Researcher: Which surface does this nanobody cover on its target, the 16S rRNA methyltransferase RsmD from Gammaproteobacteria?

The target sequence is: MGGQWRGRKLPVPDSPGLRPTTDRVRETLFNWLAPVIVDAQCLDCFAGSGALGLEALSRYAAGATLIEMDRAVSQQLIKNLATLKAGNARVVNSNAMSFLAQKGTPHNIVFVDPPFRRGLLEETINLLEDNGWLA

The starting nanobody is: QVQLVESGGGLVQAGGTLKLSCAASGSIGDFNRMAWYRQAPGKQRELVASITRSGRTYYADSVKGRFTISKDNAENTLYLRMNSLKPEDTAVYYCKAVKGTGVLLSPYWGQGTQVTVSS

Modeller: It covers a target strand around V110, neighbouring hydrophobic residues, and a helix bearing the acidic E122, E129 and D130. The binder's CDR3 loop pairs with the strand, while its R33, R53 and K96 form salt bridges with the helix. Numbering is sequential along each chain, with no antibody scheme. All structures and outcomes here are computed predictions, and none has been checked by experiment. Each variant is built on the best design so far, the incumbent, and compared with it.

Researcher: What does L105S in CDR3 do?

Modeller: Predicted binding is sharply reduced. Binder L105 makes a backbone hydrogen bond with target V110 and nestles among V110, V112, I125 and L134. With serine there is no reliable placement of the binder, probably because a small polar group cannot fill that hydrophobic site.

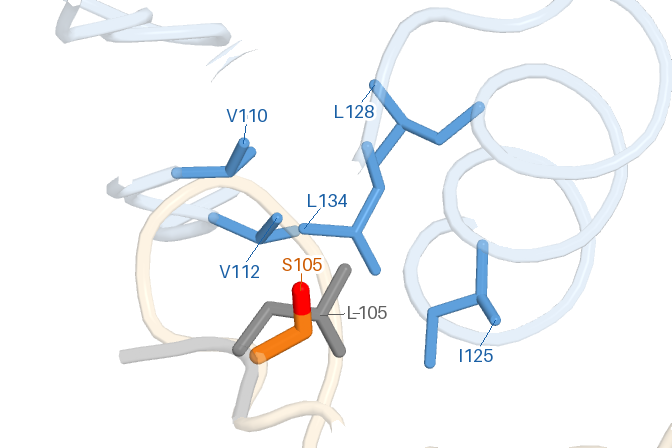
L105S, overlaid on the incumbent's pose near target V110, V112, I125 and L134, with the old side chain gray, the new one orange and target residues blue. Only one of the repeated predictions is pictured each time, with dashes for its possible hydrogen bonds; the text goes by what most predictions agree on, which may be fewer bonds.

Researcher: And G29S and R33Y in CDR1, together with V103G?

Modeller: They greatly reduce predicted binding. Tyrosine rests against target I125 and E129 but loses arginine's hydrogen bond to N126 and salt bridge to D130. Glycine keeps valine's backbone bond to target V112 but gives up its packing against L52 and D113. Binder position 29 has no lasting contact either way. The lost polar bonds may matter, though no mutation is isolated here.

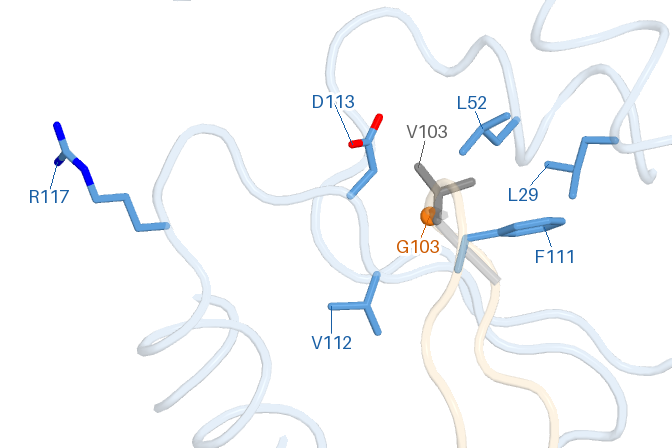
V103G beside target L52, V112 and D113.

Researcher: What about G102T in CDR3?

Modeller: Predicted binding is much reduced. The glycine only grazes target V112, and the variant has no dependable pose, so contacts don't explain the loss.

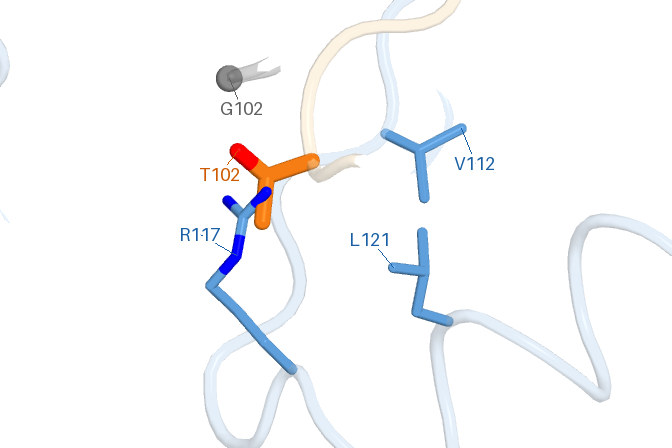
G102T, overlaid on the incumbent's pose near target V112, R117 and L121.

Researcher: Suppose S50D in CDR2 comes with G102A and L104V?

Modeller: Predicted binding is again heavily reduced, and the docking is uncertain. Binder L104 lies against target L29, L33 and F111, which a shorter valine may struggle to reach. S50D could also put a negative charge near target D130. Any of the three mutations may contribute.

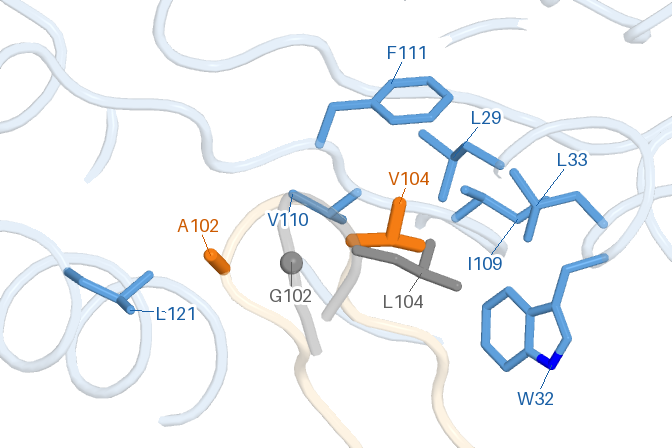
L104V and G102A with target L29, W32, L33 and F111.

Researcher: How do T52S, K96V and V103N fare?

Modeller: The reduction in predicted binding is large, with no trustworthy pose. Binder T52 hardly meets target N126, but K96 forms a salt bridge with target E129 and hydrogen bonds to the backbone of L134 and A135. Valine's side chain can do neither, and V103N makes a packing residue polar. Their effects can't be separated.

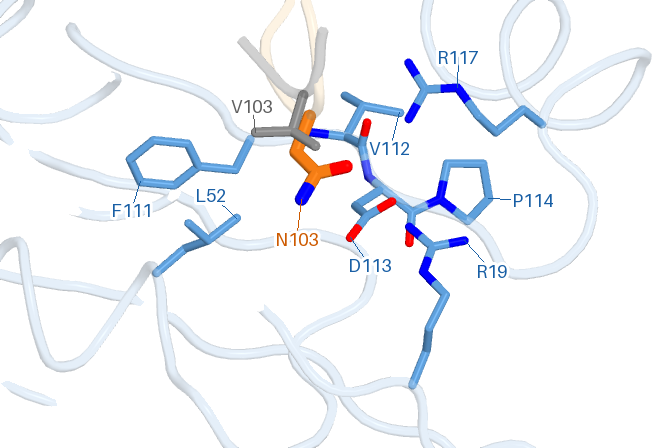
V103N, overlaid on the incumbent's pose near target L52, V112 and D113.

Researcher: And N32D in CDR1?

Modeller: Predicted binding is essentially unchanged. Aspartate stays against target I125 but loses asparagine's hydrogen bond to E122. Binder T52 and S54 gain hydrogen bonds to that glutamate, perhaps compensating. The mutation isn't kept.

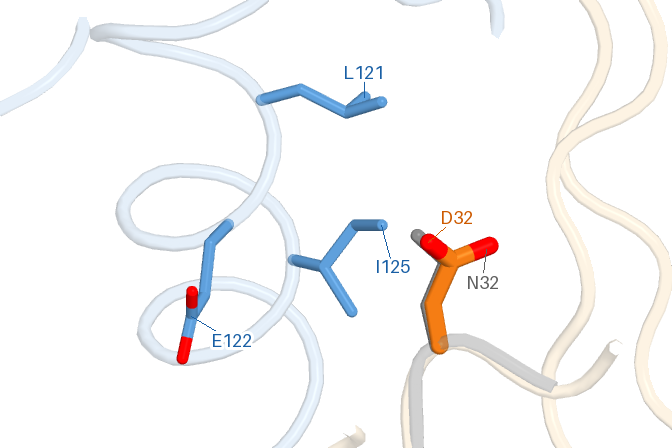
N32D beside target L121, E122 and I125.

Researcher: What happens with L105F?

Modeller: It strongly reduces predicted binding, leaving no reliable pose. Since serine also fails, I infer that the site between target V110, V112, I125 and L134 needs leucine's size and shape as well as its hydrophobicity.

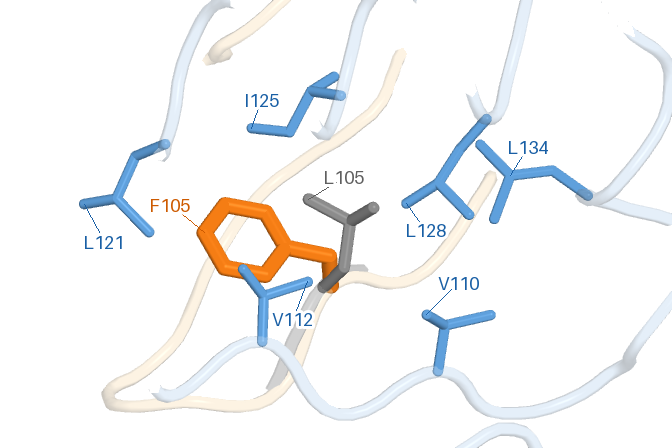
L105F among target V110, V112, I125 and L134.

Researcher: And V103Q?

Modeller: Predicted binding is greatly reduced. Valine sits against target L52 and D113, whereas the glutamine variant can't be placed with confidence. A longer polar side chain may be hard to bury beside the paired backbones.

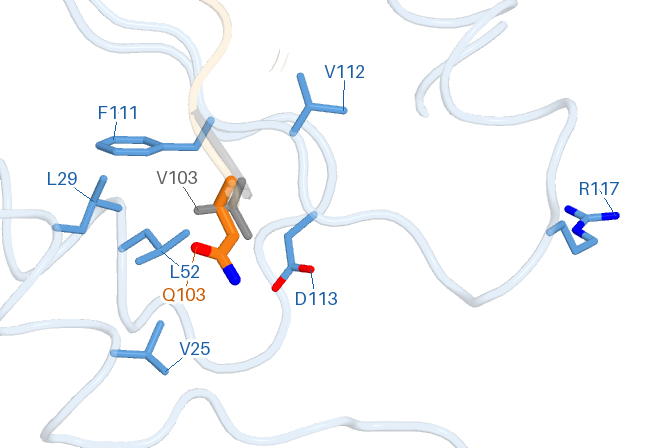
V103Q near target L29, L52, V112 and D113.

Researcher: What of R56G, L104N and L105I together?

Modeller: Predicted binding is severely reduced, with no convincing pose. Binder R56 only brushes target N126, while both leucines occupy hydrophobic sites. Making one polar and shifting the other's branch point plausibly spoils that fit, but the blame can't be divided.

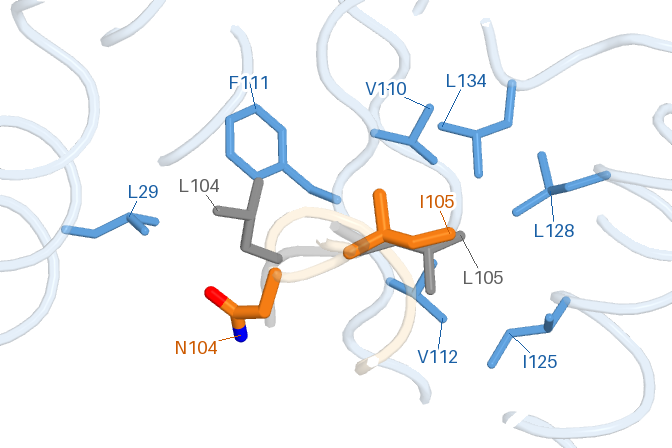
L105I and L104N, overlaid on the incumbent's pose near target L29, V110, F111 and I125.

Researcher: How does G102D do?

Modeller: It reduces predicted binding by a wide margin. Glycine's faint contact with target V112 offers little explanation, and the variant's placement is too uncertain to interpret.

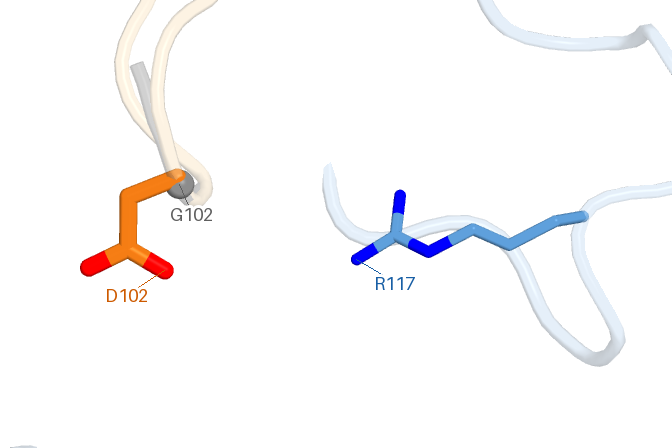
G102D with target R117.

Researcher: And R33Q, R53V and L104I?

Modeller: Predicted binding is sharply reduced, without a settled pose. Losing the arginines removes salt bridges to target D130 and E122, and isoleucine reshapes the side chain facing L29, L33 and F111. Either could be costly. The starting design is still the incumbent.

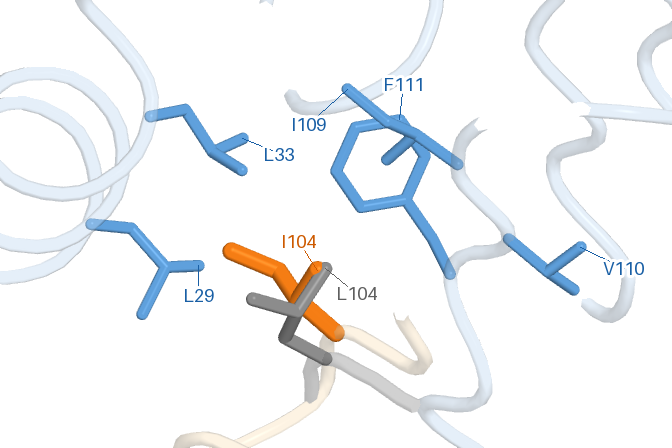
L104I beside target L29, L33 and F111.

Researcher: What does G100L in CDR3 do?

Modeller: Predicted binding is improved. Glycine has no lasting contact, whereas leucine reaches target V112 and L121, probably burying more hydrophobic surface. Binder T52 and S54 also gain hydrogen bonds to target E122. This variant becomes the incumbent.

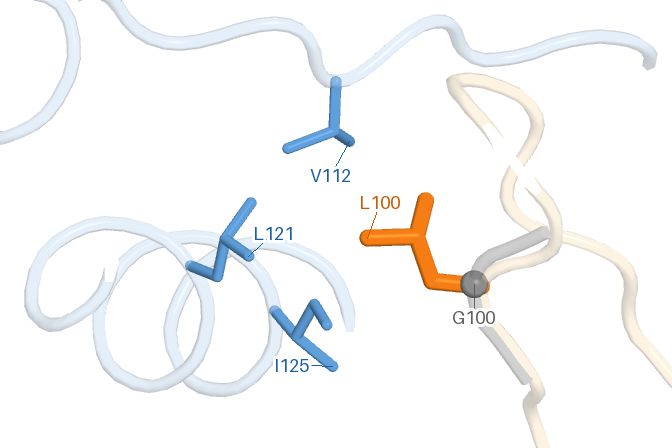
G100L with target V112, L121 and I125.

Researcher: On that background, what about V103G alone?

Modeller: It leaves predicted binding about unchanged and isn't adopted. Packing against target L52 and D113 disappears, but the backbone bond to V112 survives. The backbone thus seems to matter more than the side chain. That casts suspicion on R33Y in the earlier triple, although the background differs.

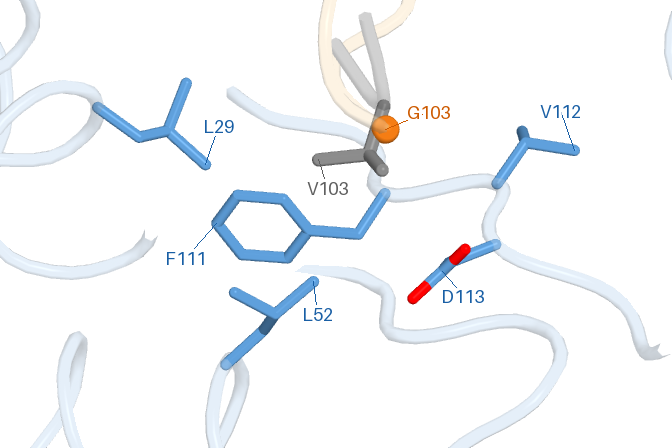
V103G near target L52, F111, V112 and D113.

Researcher: And T101E?

Modeller: Predicted binding is effectively unchanged, so the incumbent stays. Threonine makes no persistent contact, and glutamate merely skims target W32. Elsewhere, binder L105 gains contact with target L128, while binder L100 loses target V112.

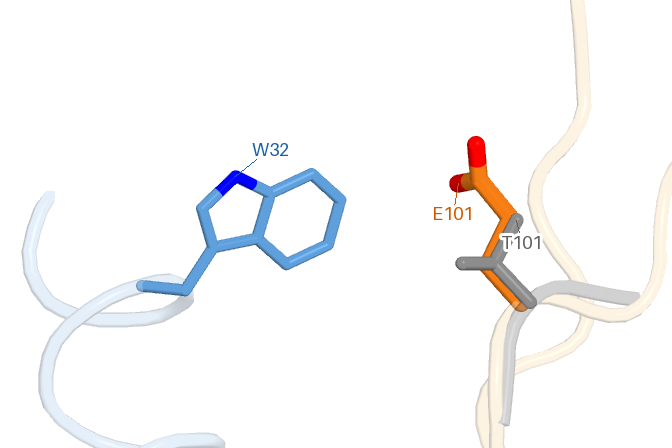
T101E beside target W32.

Researcher: What if T101E comes with Y58K and G102L?

Modeller: Together they improve predicted binding, and all three are carried forward. In CDR2, K58 forms a salt bridge with target D130, where tyrosine had no stable contact. Binder E101 now leans on target W32, and L102 covers target T28 and W32. Binder L100 and V103 lose packing with target V112 and L52, respectively.

Since T101E alone does little, the gain probably involves one or both of the other mutations. Leucine at 102 may reach a hydrophobic patch that threonine and aspartate cannot use, though its neighbours have changed too.

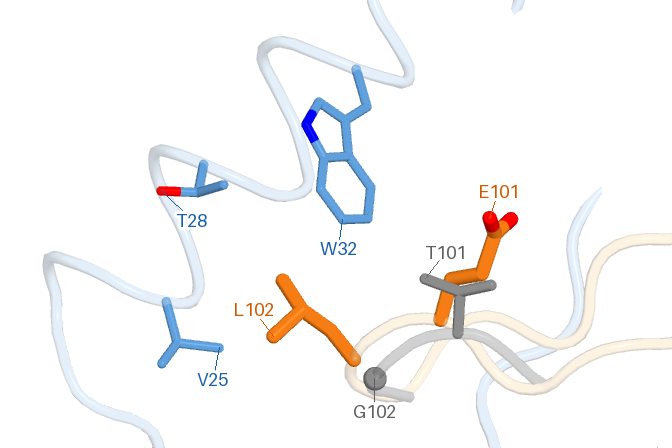
G102L and T101E with target V25, T28 and W32.

Researcher: How about R53S in CDR2?

Modeller: Predicted binding is roughly unchanged. The arginine's original salt bridge to target E122 is only a glancing contact in this incumbent, so a serine with no regular contact presumably gives up little. R53 stays.

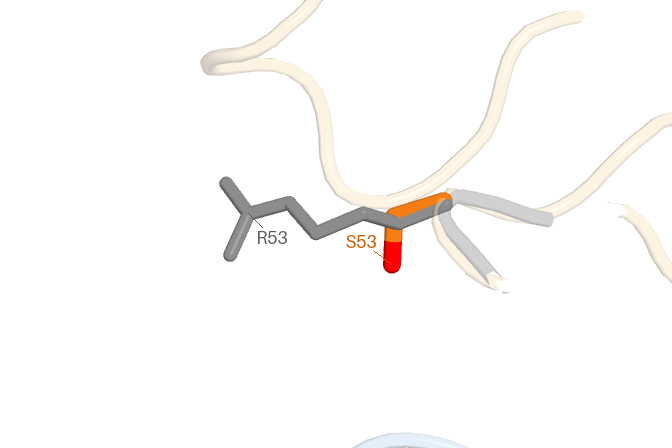
R53S, with no target residue close enough to be drawn.

Researcher: And V98L in CDR3?

Modeller: This improves predicted binding and joins the incumbent. Valine here touches only target E129, while the longer leucine also reaches L134, which may fill the space better. Binder Y37 gains a hydrogen bond to target E129, and the backbone of S54 gains one to target E122, although binder P107 loses contact with target L134.

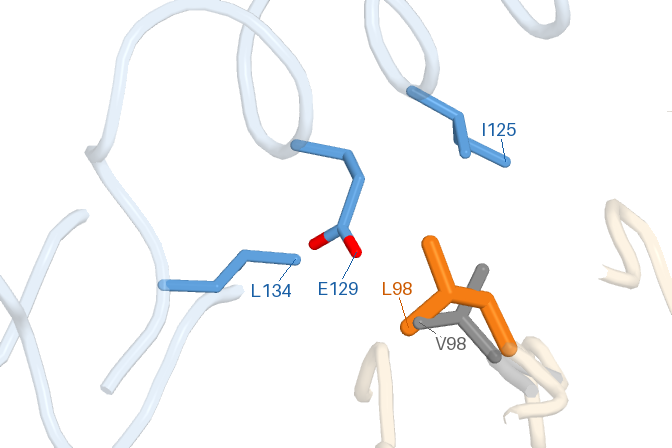
V98L beside target I125, E129 and L134.

Researcher: What does L100M do?

Modeller: Predicted binding is practically unchanged, and leucine is retained. Methionine touches target V112 and I125 as well as L121, but binder L105 loses its contact with V112. The neighbours may simply be trading the same surface.

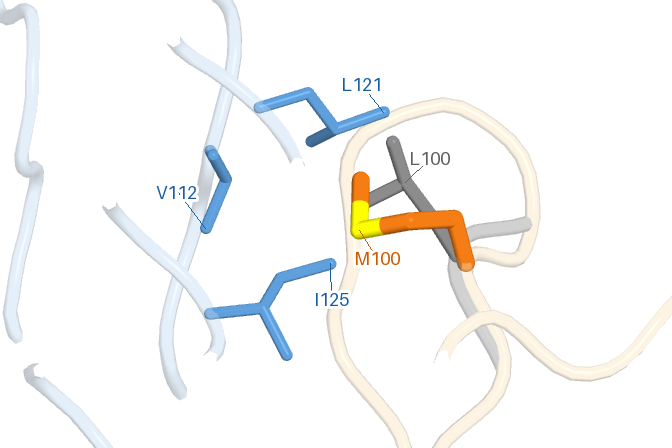
L100M with target V112, L121 and I125.

Researcher: Which design comes out best overall?

Modeller: The one carrying Y58K, V98L, G100L, T101E and G102L. Its predicted binding is greatly improved over the start, and its interface is modelled with confidence.

Its sequence is: QVQLVESGGGLVQAGGTLKLSCAASGSIGDFNRMAWYRQAPGKQRELVASITRSGRTKYADSVKGRFTISKDNAENTLYLRMNSLKPEDTAVYYCKALKLELVLLSPYWGQGTQVTVSS

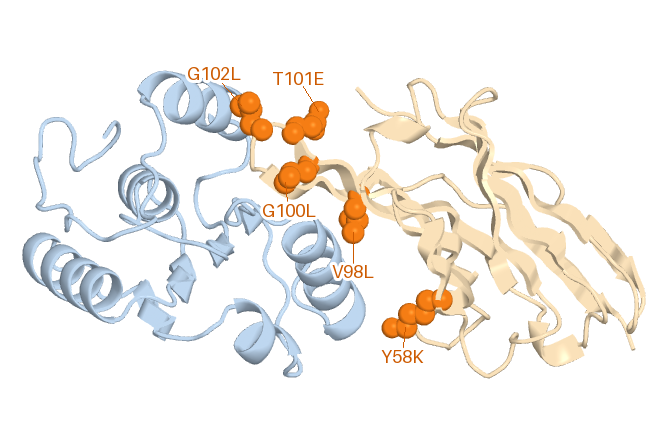
The final complex, with the target pale blue, the binder pale orange and side chains that differ from the start as orange spheres.

Researcher: So what does this target want from a binder?

Modeller: The predictions favor a CDR3 whose backbone at 103 and 105 pairs with target V112 and V110, surrounded by well-fitted hydrophobic side chains. That means leucine at binder positions 105 and 98, leucine or methionine at 100, and probably leucine at 102 and 104, though those two are judged only from combinations. For the acidic helix, the favored design offers R33, K58 and K96 to target E129 and D130, and T52, S54 and R56 to target E122.

The predictions disfavor serine or phenylalanine at binder position 105, glutamine at 103, where valine or glycine serves, and threonine or aspartate at 102, at least in the starting loop. Combinations that remove R33 or K96 also fare poorly, so those charges are best kept.